# Substitutions in a minibinder against a C4-type zinc ribbon protein

The target is a C4-type zinc ribbon domain-containing protein from Eisenbacteria bacterium.

Target sequence: MNDQLQALVALQDLDLLIREAKDPERATQEEELGFPLGGVDKLERTRERLAKQIDDRLLQLYERMSRRYDRVVVRVEGSVCLGCFMGLPTAATRRVSDSRRVENCENCGRILYRI

Starting binder sequence: DDIEKEILDFAEAAIEYLEYLKKKKKLSDKEKEDIYRFVRKFVYLIIIFSDDDESVDKLIIYLFQAFDEIINNQ

Co-folded model of the target and the binder:
């Protein structure tokens, strides 16, 4: 998996963490367990640093897609997109394996990676 | 700060634990949820208590990647 996709997967996981940290019900539970209060600002600064490592076009695609899906960057297993579970053509499956290129699912538009 | 140092020293143990889990073939839904909660809480603590620098950012990327590999491993 190339460095751009590594950073994008981490950004996606961090965005989920930020969303949960902002959830009032979860924030109350964290306080009761003794975790530190008020970390969202630092989480967002970390997000900004991670986002700067990602090509602007890829980041813009991710952010547009994240308005539609909770998980935008998904794995390909065999020839199947694990976001929408549709089969990919053989040529598309081969292109996902090329670590120099970023490929999208032809059916759902999600950003594809392979381990 | 002593808290930051302890968190980062624990990071080696956390990495070893995640690498062990990558080899485990059968994870229950509860085990996957527990691993997700562990990684999220640990990354949160690293971010809160560590200085903003490149080595910390690389650690965060690594921890999230290891988690994703564990969850998607058959």

All structures and binding effects here are computed rather than measured, and may be mistaken.

## S50R/F64N

Once S50R/F64N is made, the predicted interaction with the target is severely undermined. In the starting design, our first template, loop residue S50 makes a backbone hydrogen bond to target K42, while F64 in helix 3 rests against target A10, D13 and L14. The mutant has no reliable pose. Asparagine probably covers that largely nonpolar patch poorly, and arginine may repel target K42.

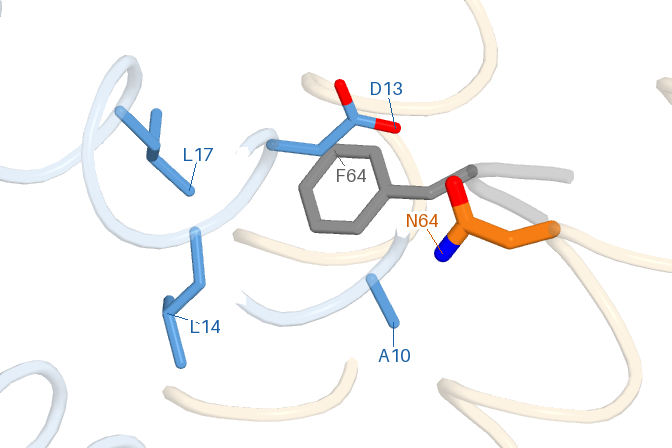
F64N beside target A10, D13, L14 and L17, with the old side chain gray, the new one orange and target residues blue. These views use one predicted model apiece and draw its polar contacts as dashes; a bond that most other predictions lack is treated as absent in the text.

## I60L/Q65F

The I60L/Q65F mutant is expected to lose affinity. Position 60 in helix 3 stays marginal. F65 reaches target M1, V9 and Y113 but gives up glutamine's hydrogen bond to target Q6, which the added nonpolar contact may not repay. Binder D52 also loses salt bridges to target K42 and R49, although binder D53 takes over the latter.

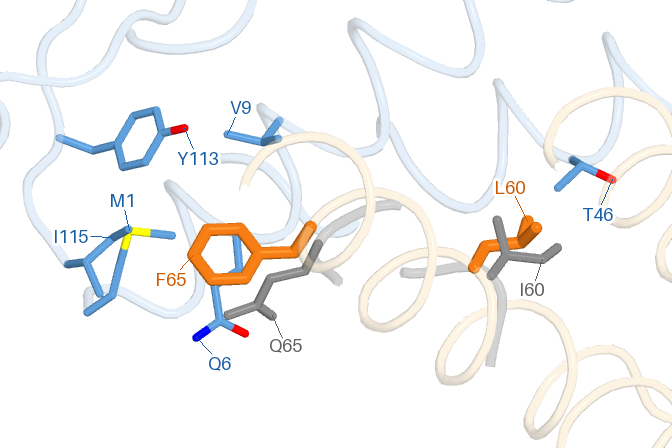
Q65F and I60L with target M1, Q6, V9, T46, Y113 and I115.

## Y36A/I61V/F64L

Y36A/I61V/F64L renders the binder less potent in the prediction. Y36 in helix 2 only grazed the target. In helix 3, V61 keeps target L50 but loses Q6 and A10, and L64 keeps only target A10. The pose shifts, and binder R40 loses its salt bridge to target E20. The smaller side chains probably underfill this surface.

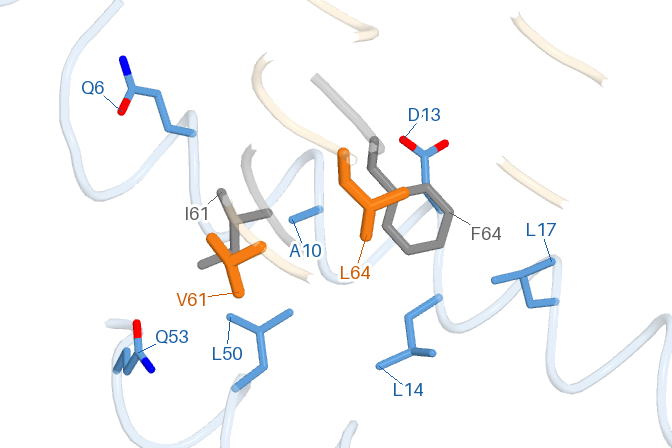
F64L and I61V among target Q6, A10, D13, L14, L17, L50 and Q53.

## Y44F/I60H/I61K

Carrying Y44F/I60H/I61K, the binder is predicted to underperform the template by a wide margin. No dependable pose emerges. In the template, Y44 in helix 2 contacts target L43, and I61 lies against target Q6, A10 and L50. Burying lysine there is a plausible cause, but the three substitutions cannot be separated.

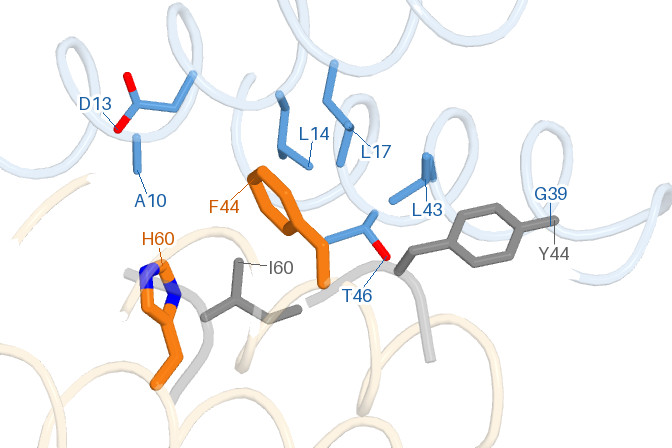
Y44F and I60H with target A10, D13, L14, L17, G39, L43 and T46.

## K41L/Q65N

For K41L/Q65N, the computed effect on binding is favorable. K41 in helix 2 only brushed target E30, whereas leucine settles against target F35, a suitable nonpolar partner. N65 leaves target M1, contacts Q6 and V9, and hydrogen-bonds to the backbone of Q6. Binder D51 and D53 replace D52 in salt bridges to target K42 and R49. Either substitution may drive the gain, and this mutant becomes the template.

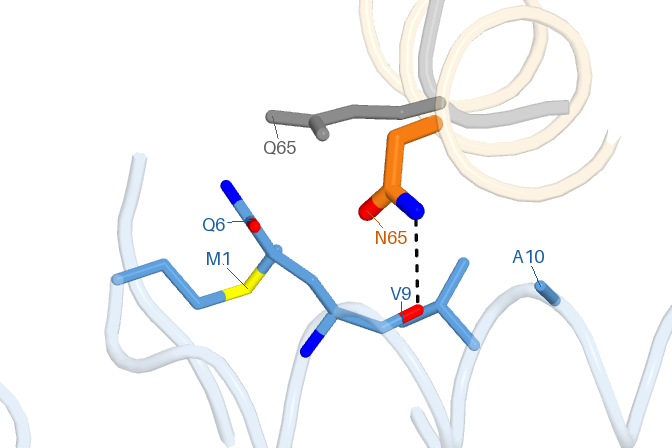
Q65N beside target M1, Q6, V9 and A10.

## Y36R/F67V/D68E

With Y36R/F67V/D68E in place, the modelled interaction is strengthened. In helix 3, the longer E68 forms a salt bridge with target R71 while staying against target V9 and near the like-charged D13. V67 gives up a faint touch on target D13, and R36 brings positive charge near target R71. The new bridge is the likeliest explanation, though it is not tested alone. All three substitutions enter the template.

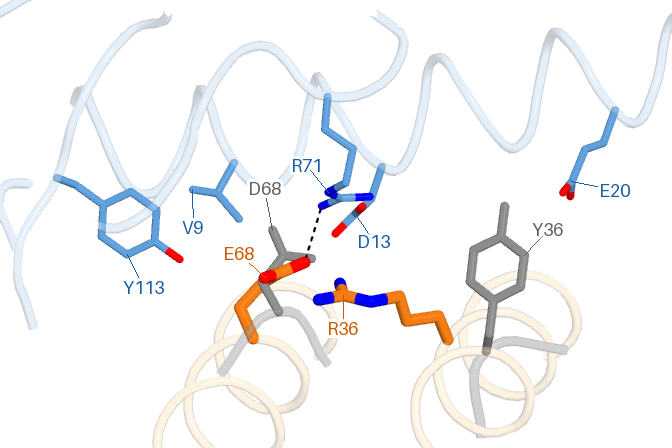
D68E and Y36R with target V9, D13, E20, R71 and Y113.

## I47F/I48N/E68Q

The I47F/I48N/E68Q mutant is predicted to lose much of its affinity. It cannot be placed with confidence. In the template's helix 2, I47 fits against target K42, L43 and T46, and I48 against target P36 and G39. Phenylalanine may crowd the first site and asparagine may be too polar for the second, while neutral Q68 cannot form a salt bridge with target R71.

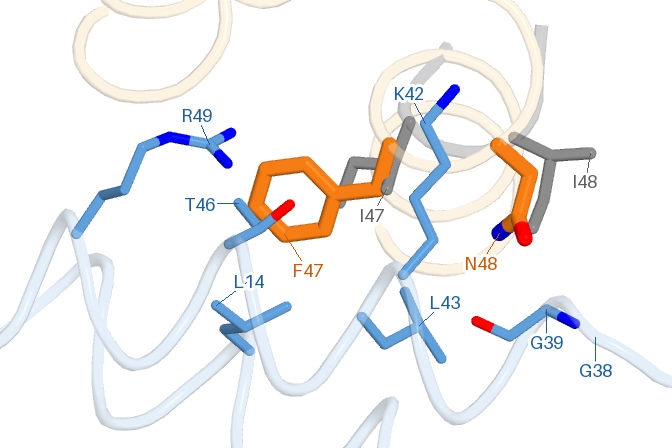
I47F and I48N, laid onto the template's pose, with target L14, G38, G39, K42, L43, T46 and R49.

## I60T/E69D

I60T/E69D leaves the binder's predicted potency about the same. Before and after, position 60 just skims target A10 and T46, and position 69 skims target I115. Such peripheral contacts apparently tolerate smaller side chains. The template is retained.

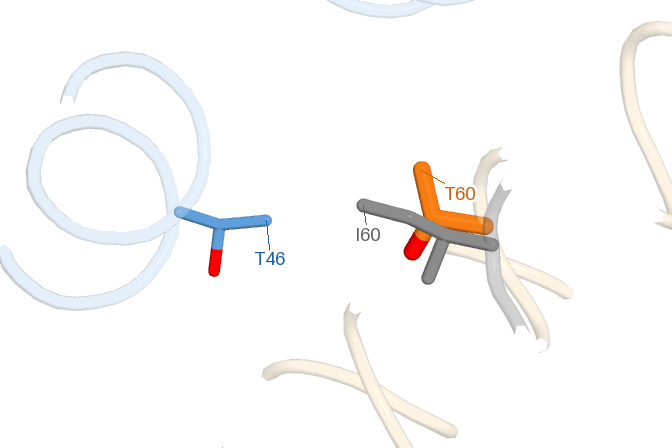
I60T beside target T46.

## F10Y/Y44R

The binder bearing F10Y/Y44R roughly matches the template in predicted binding. Position 10 in helix 1 has no lasting target contact either way. The template's Y44 lies against target L17, E30, F35 and L43. Arginine keeps target L17 and L43, adds A21 and L37, forms a salt bridge with E30 and hydrogen-bonds to the G38 backbone. The cost of stripping water from its charge may offset these gains.

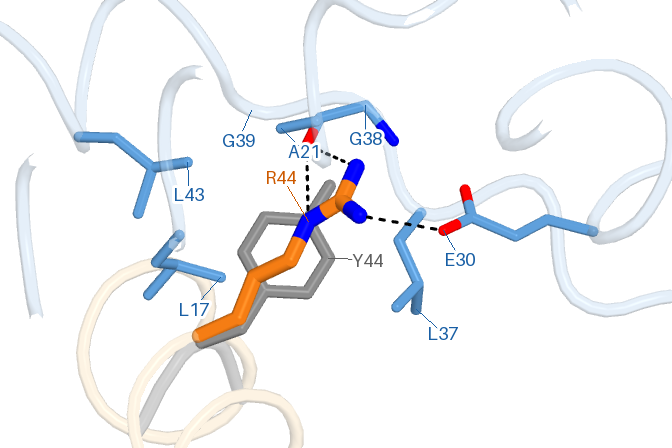
Y44R among target L17, A21, E30, L37, G38, G39 and L43.

## Y44R/I48V/N72H

For Y44R/I48V/N72H, the computed effect is neutral. R44 repeats its contacts. V48 loses its packing on target P36 and G39 but keeps a backbone hydrogen bond to target K42. Near the end of helix 3, H72 retains asparagine's packing and backbone hydrogen bond with target R75, while losing the bond to target Y113.

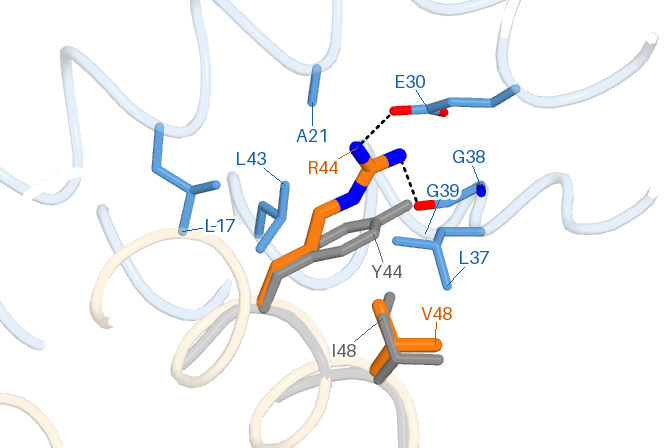
Y44R and I48V with target L17, A21, E30, L37, G38, G39 and L43.

## Y44R/N72H

Once Y44R/N72H is made, the predicted interaction is preserved at about the template's level. R44 and H72 behave as before, and the retained I48 now meets target L37 instead of P36. This mutant differs from the previous one only at position 48, so valine and isoleucine appear similarly acceptable there alongside R44.

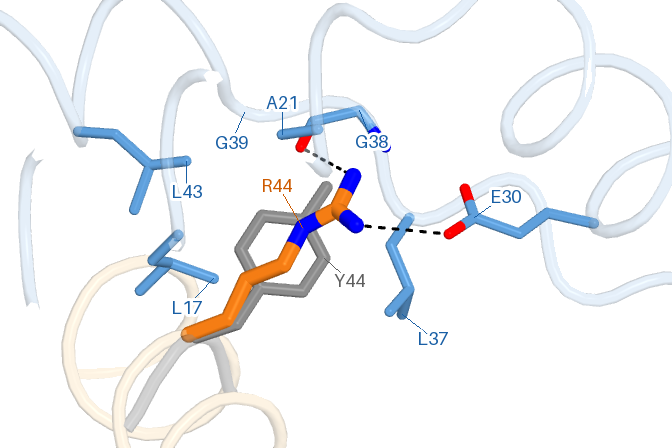
Y44R surrounded by target L17, A21, E30, L37, G38, G39 and L43.

## R36K/L45P/E68M

The R36K/L45P/E68M mutant is expected to keep roughly the template's affinity. In helix 2, K36 withdraws from target R71, and P45 loses leucine's contact with target F35. M68 trades the salt bridge to target R71 for packing on Y113, still touching V9. Relief of the like-charge pairings at binder positions 36 and 68 may balance the losses.

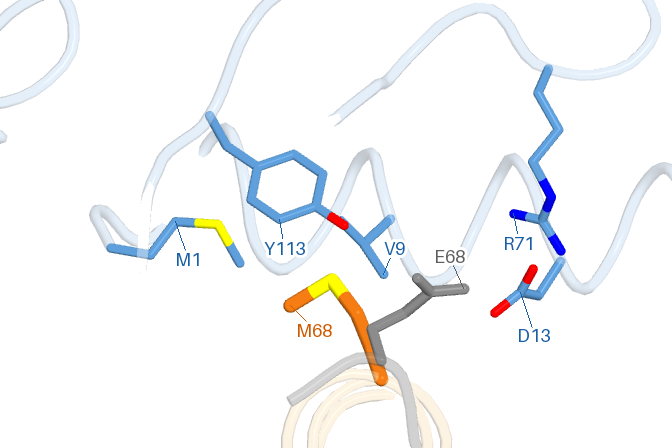
E68M with target M1, V9, D13, R71 and Y113.

## I47V/N73K

I47V/N73K renders the binder neither more nor less potent in the model. Valine no longer reaches target T46, but keeps the packing on K42 and L43 and the backbone hydrogen bond to K42, which seem sufficient. K73, like the asparagine it replaces, only grazes target R75.

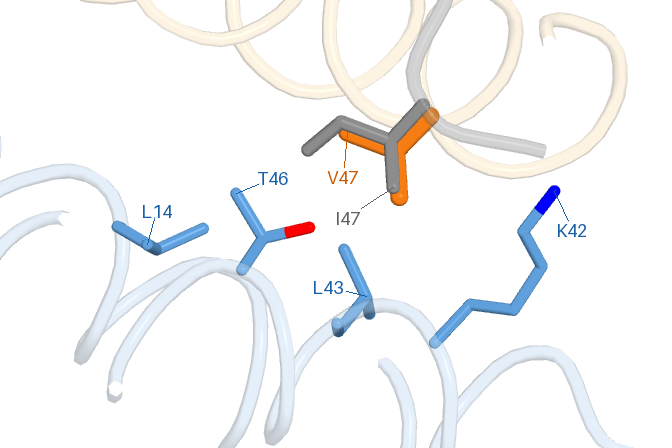
I47V beside target L14, K42, L43 and T46.

## V43M/I60H

With V43M/I60H, the binder falls far short of the template in predicted binding. M43 in helix 2 loses valine's contact with target L17. H60 presses against target A10 and D13 and hydrogen-bonds to D13, while binder I48 loses target P36 and binder D51 loses its salt bridge to target K42. Histidine may wedge into a space better suited to leucine-sized or smaller residues. Both mutants containing it fare very poorly, but neither isolates it.

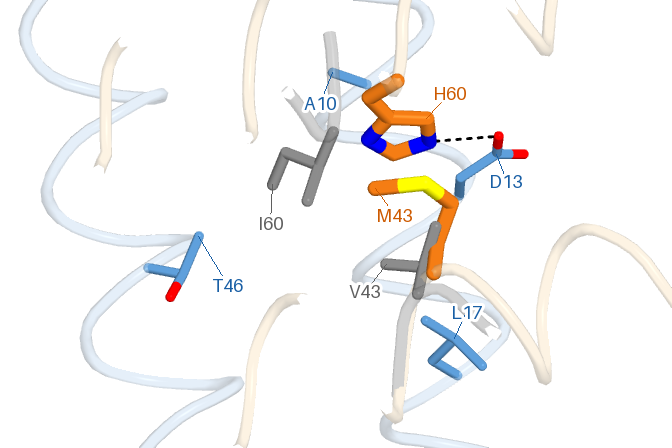
I60H and V43M with target A10, D13, L17 and T46.

## S50A/E69I

For S50A/E69I, the predicted effect is essentially neutral. A50 loses the backbone hydrogen bond to target K42, and binder I47 and D51 lose their polar links to that lysine too. A new salt bridge from binder D52 to target R49 may compensate. Position 69 remains at the fringe of target I115.

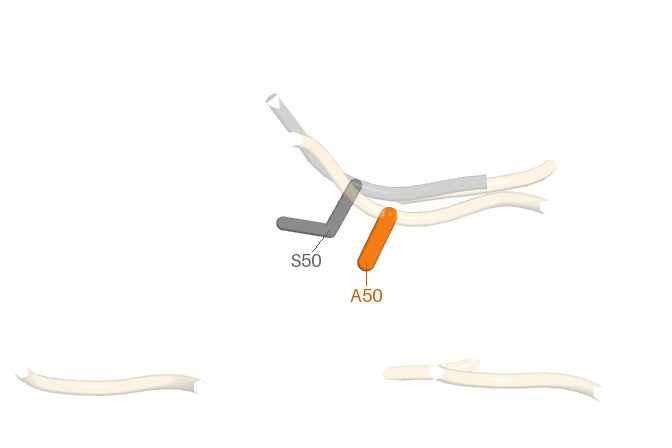
S50A, with no target residue close enough to be drawn.

## I61A/E68N

Once I61A/E68N is made, the modelled interaction is undermined. Alanine loses target L50 and scarcely reaches A10. N68 gains a hydrogen bond to target D13 but forfeits the salt bridge to R71. Because the M68 mutant tolerated losing that bridge, the missing bulk at position 61 is the likelier cause.

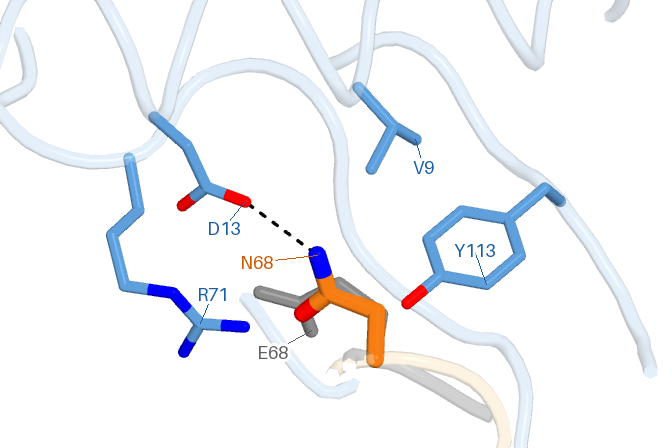
E68N with target V9, D13, R71 and Y113.

## Y44M/Q74N

The Y44M/Q74N mutant is predicted to gain affinity. M44 keeps target L17 and E30 but releases F35 and L43, and position 74 at the binder's tail has no stable contact either way. Binder I61, E68 and E69 gain packing on target Q6, D13 and I115, respectively. Flexible methionine may let helix 3 seat better, although the contacts do not settle the cause. Both substitutions are kept.

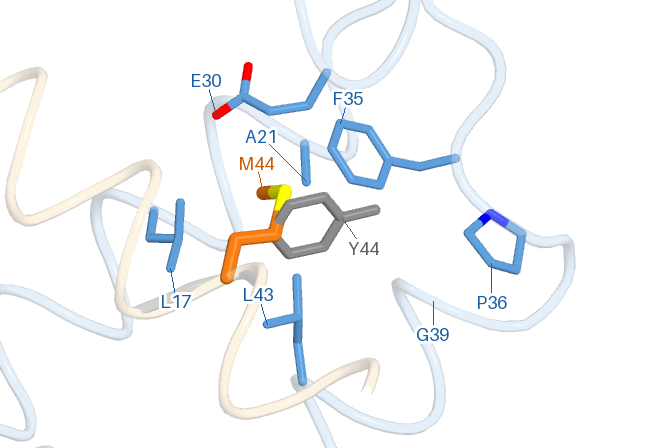
Y44M among target L17, A21, E30, F35, P36, G39 and L43.

## What the target wants from a binder

The best design carries Y36R/K41L/Y44M/Q65N/F67V/D68E/Q74N. It has a confidently modelled interface and is predicted to bind far better than the starting design.

Final binder sequence: DDIEKEILDFAEAAIEYLEYLKKKKKLSDKEKEDIRRFVRLFVMLIIIFSDDDESVDKLIIYLFNAVEEIINNN

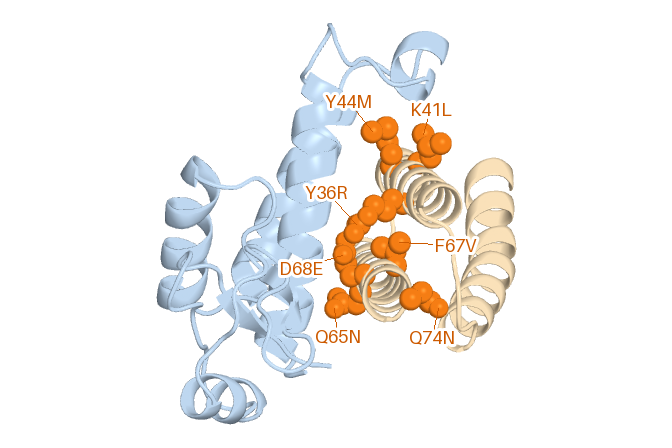
The final complex, with the target pale blue, the binder pale orange and side chains that differ from the start as orange spheres.

The predictions favor a nonpolar core on two binder helices. In helix 3, keep I61 against target Q6, A10 and L50, and F64 against target A10, D13 and L14. In helix 2, they favor isoleucine or valine at 47 and 48, facing the target's P36 to T46 stretch. Methionine at 44, against target L17 and E30, is part of the best design, while arginine there brings no net gain.

Around this core, the models favor complementary polar groups: binder R40 for target E20, D53 and D57 for target R49, N65 for the target Q6 backbone, and E68 for target R71, although methionine at 68 is tolerated. Binder positions 10, 69 and 73 appear permissive.

The predictions argue against smaller or polar residues at binder positions 61 and 64, and cast suspicion on H60, M43, F47, N48, R50 and F65. Each was tried only alongside other substitutions, so these warnings remain inferences.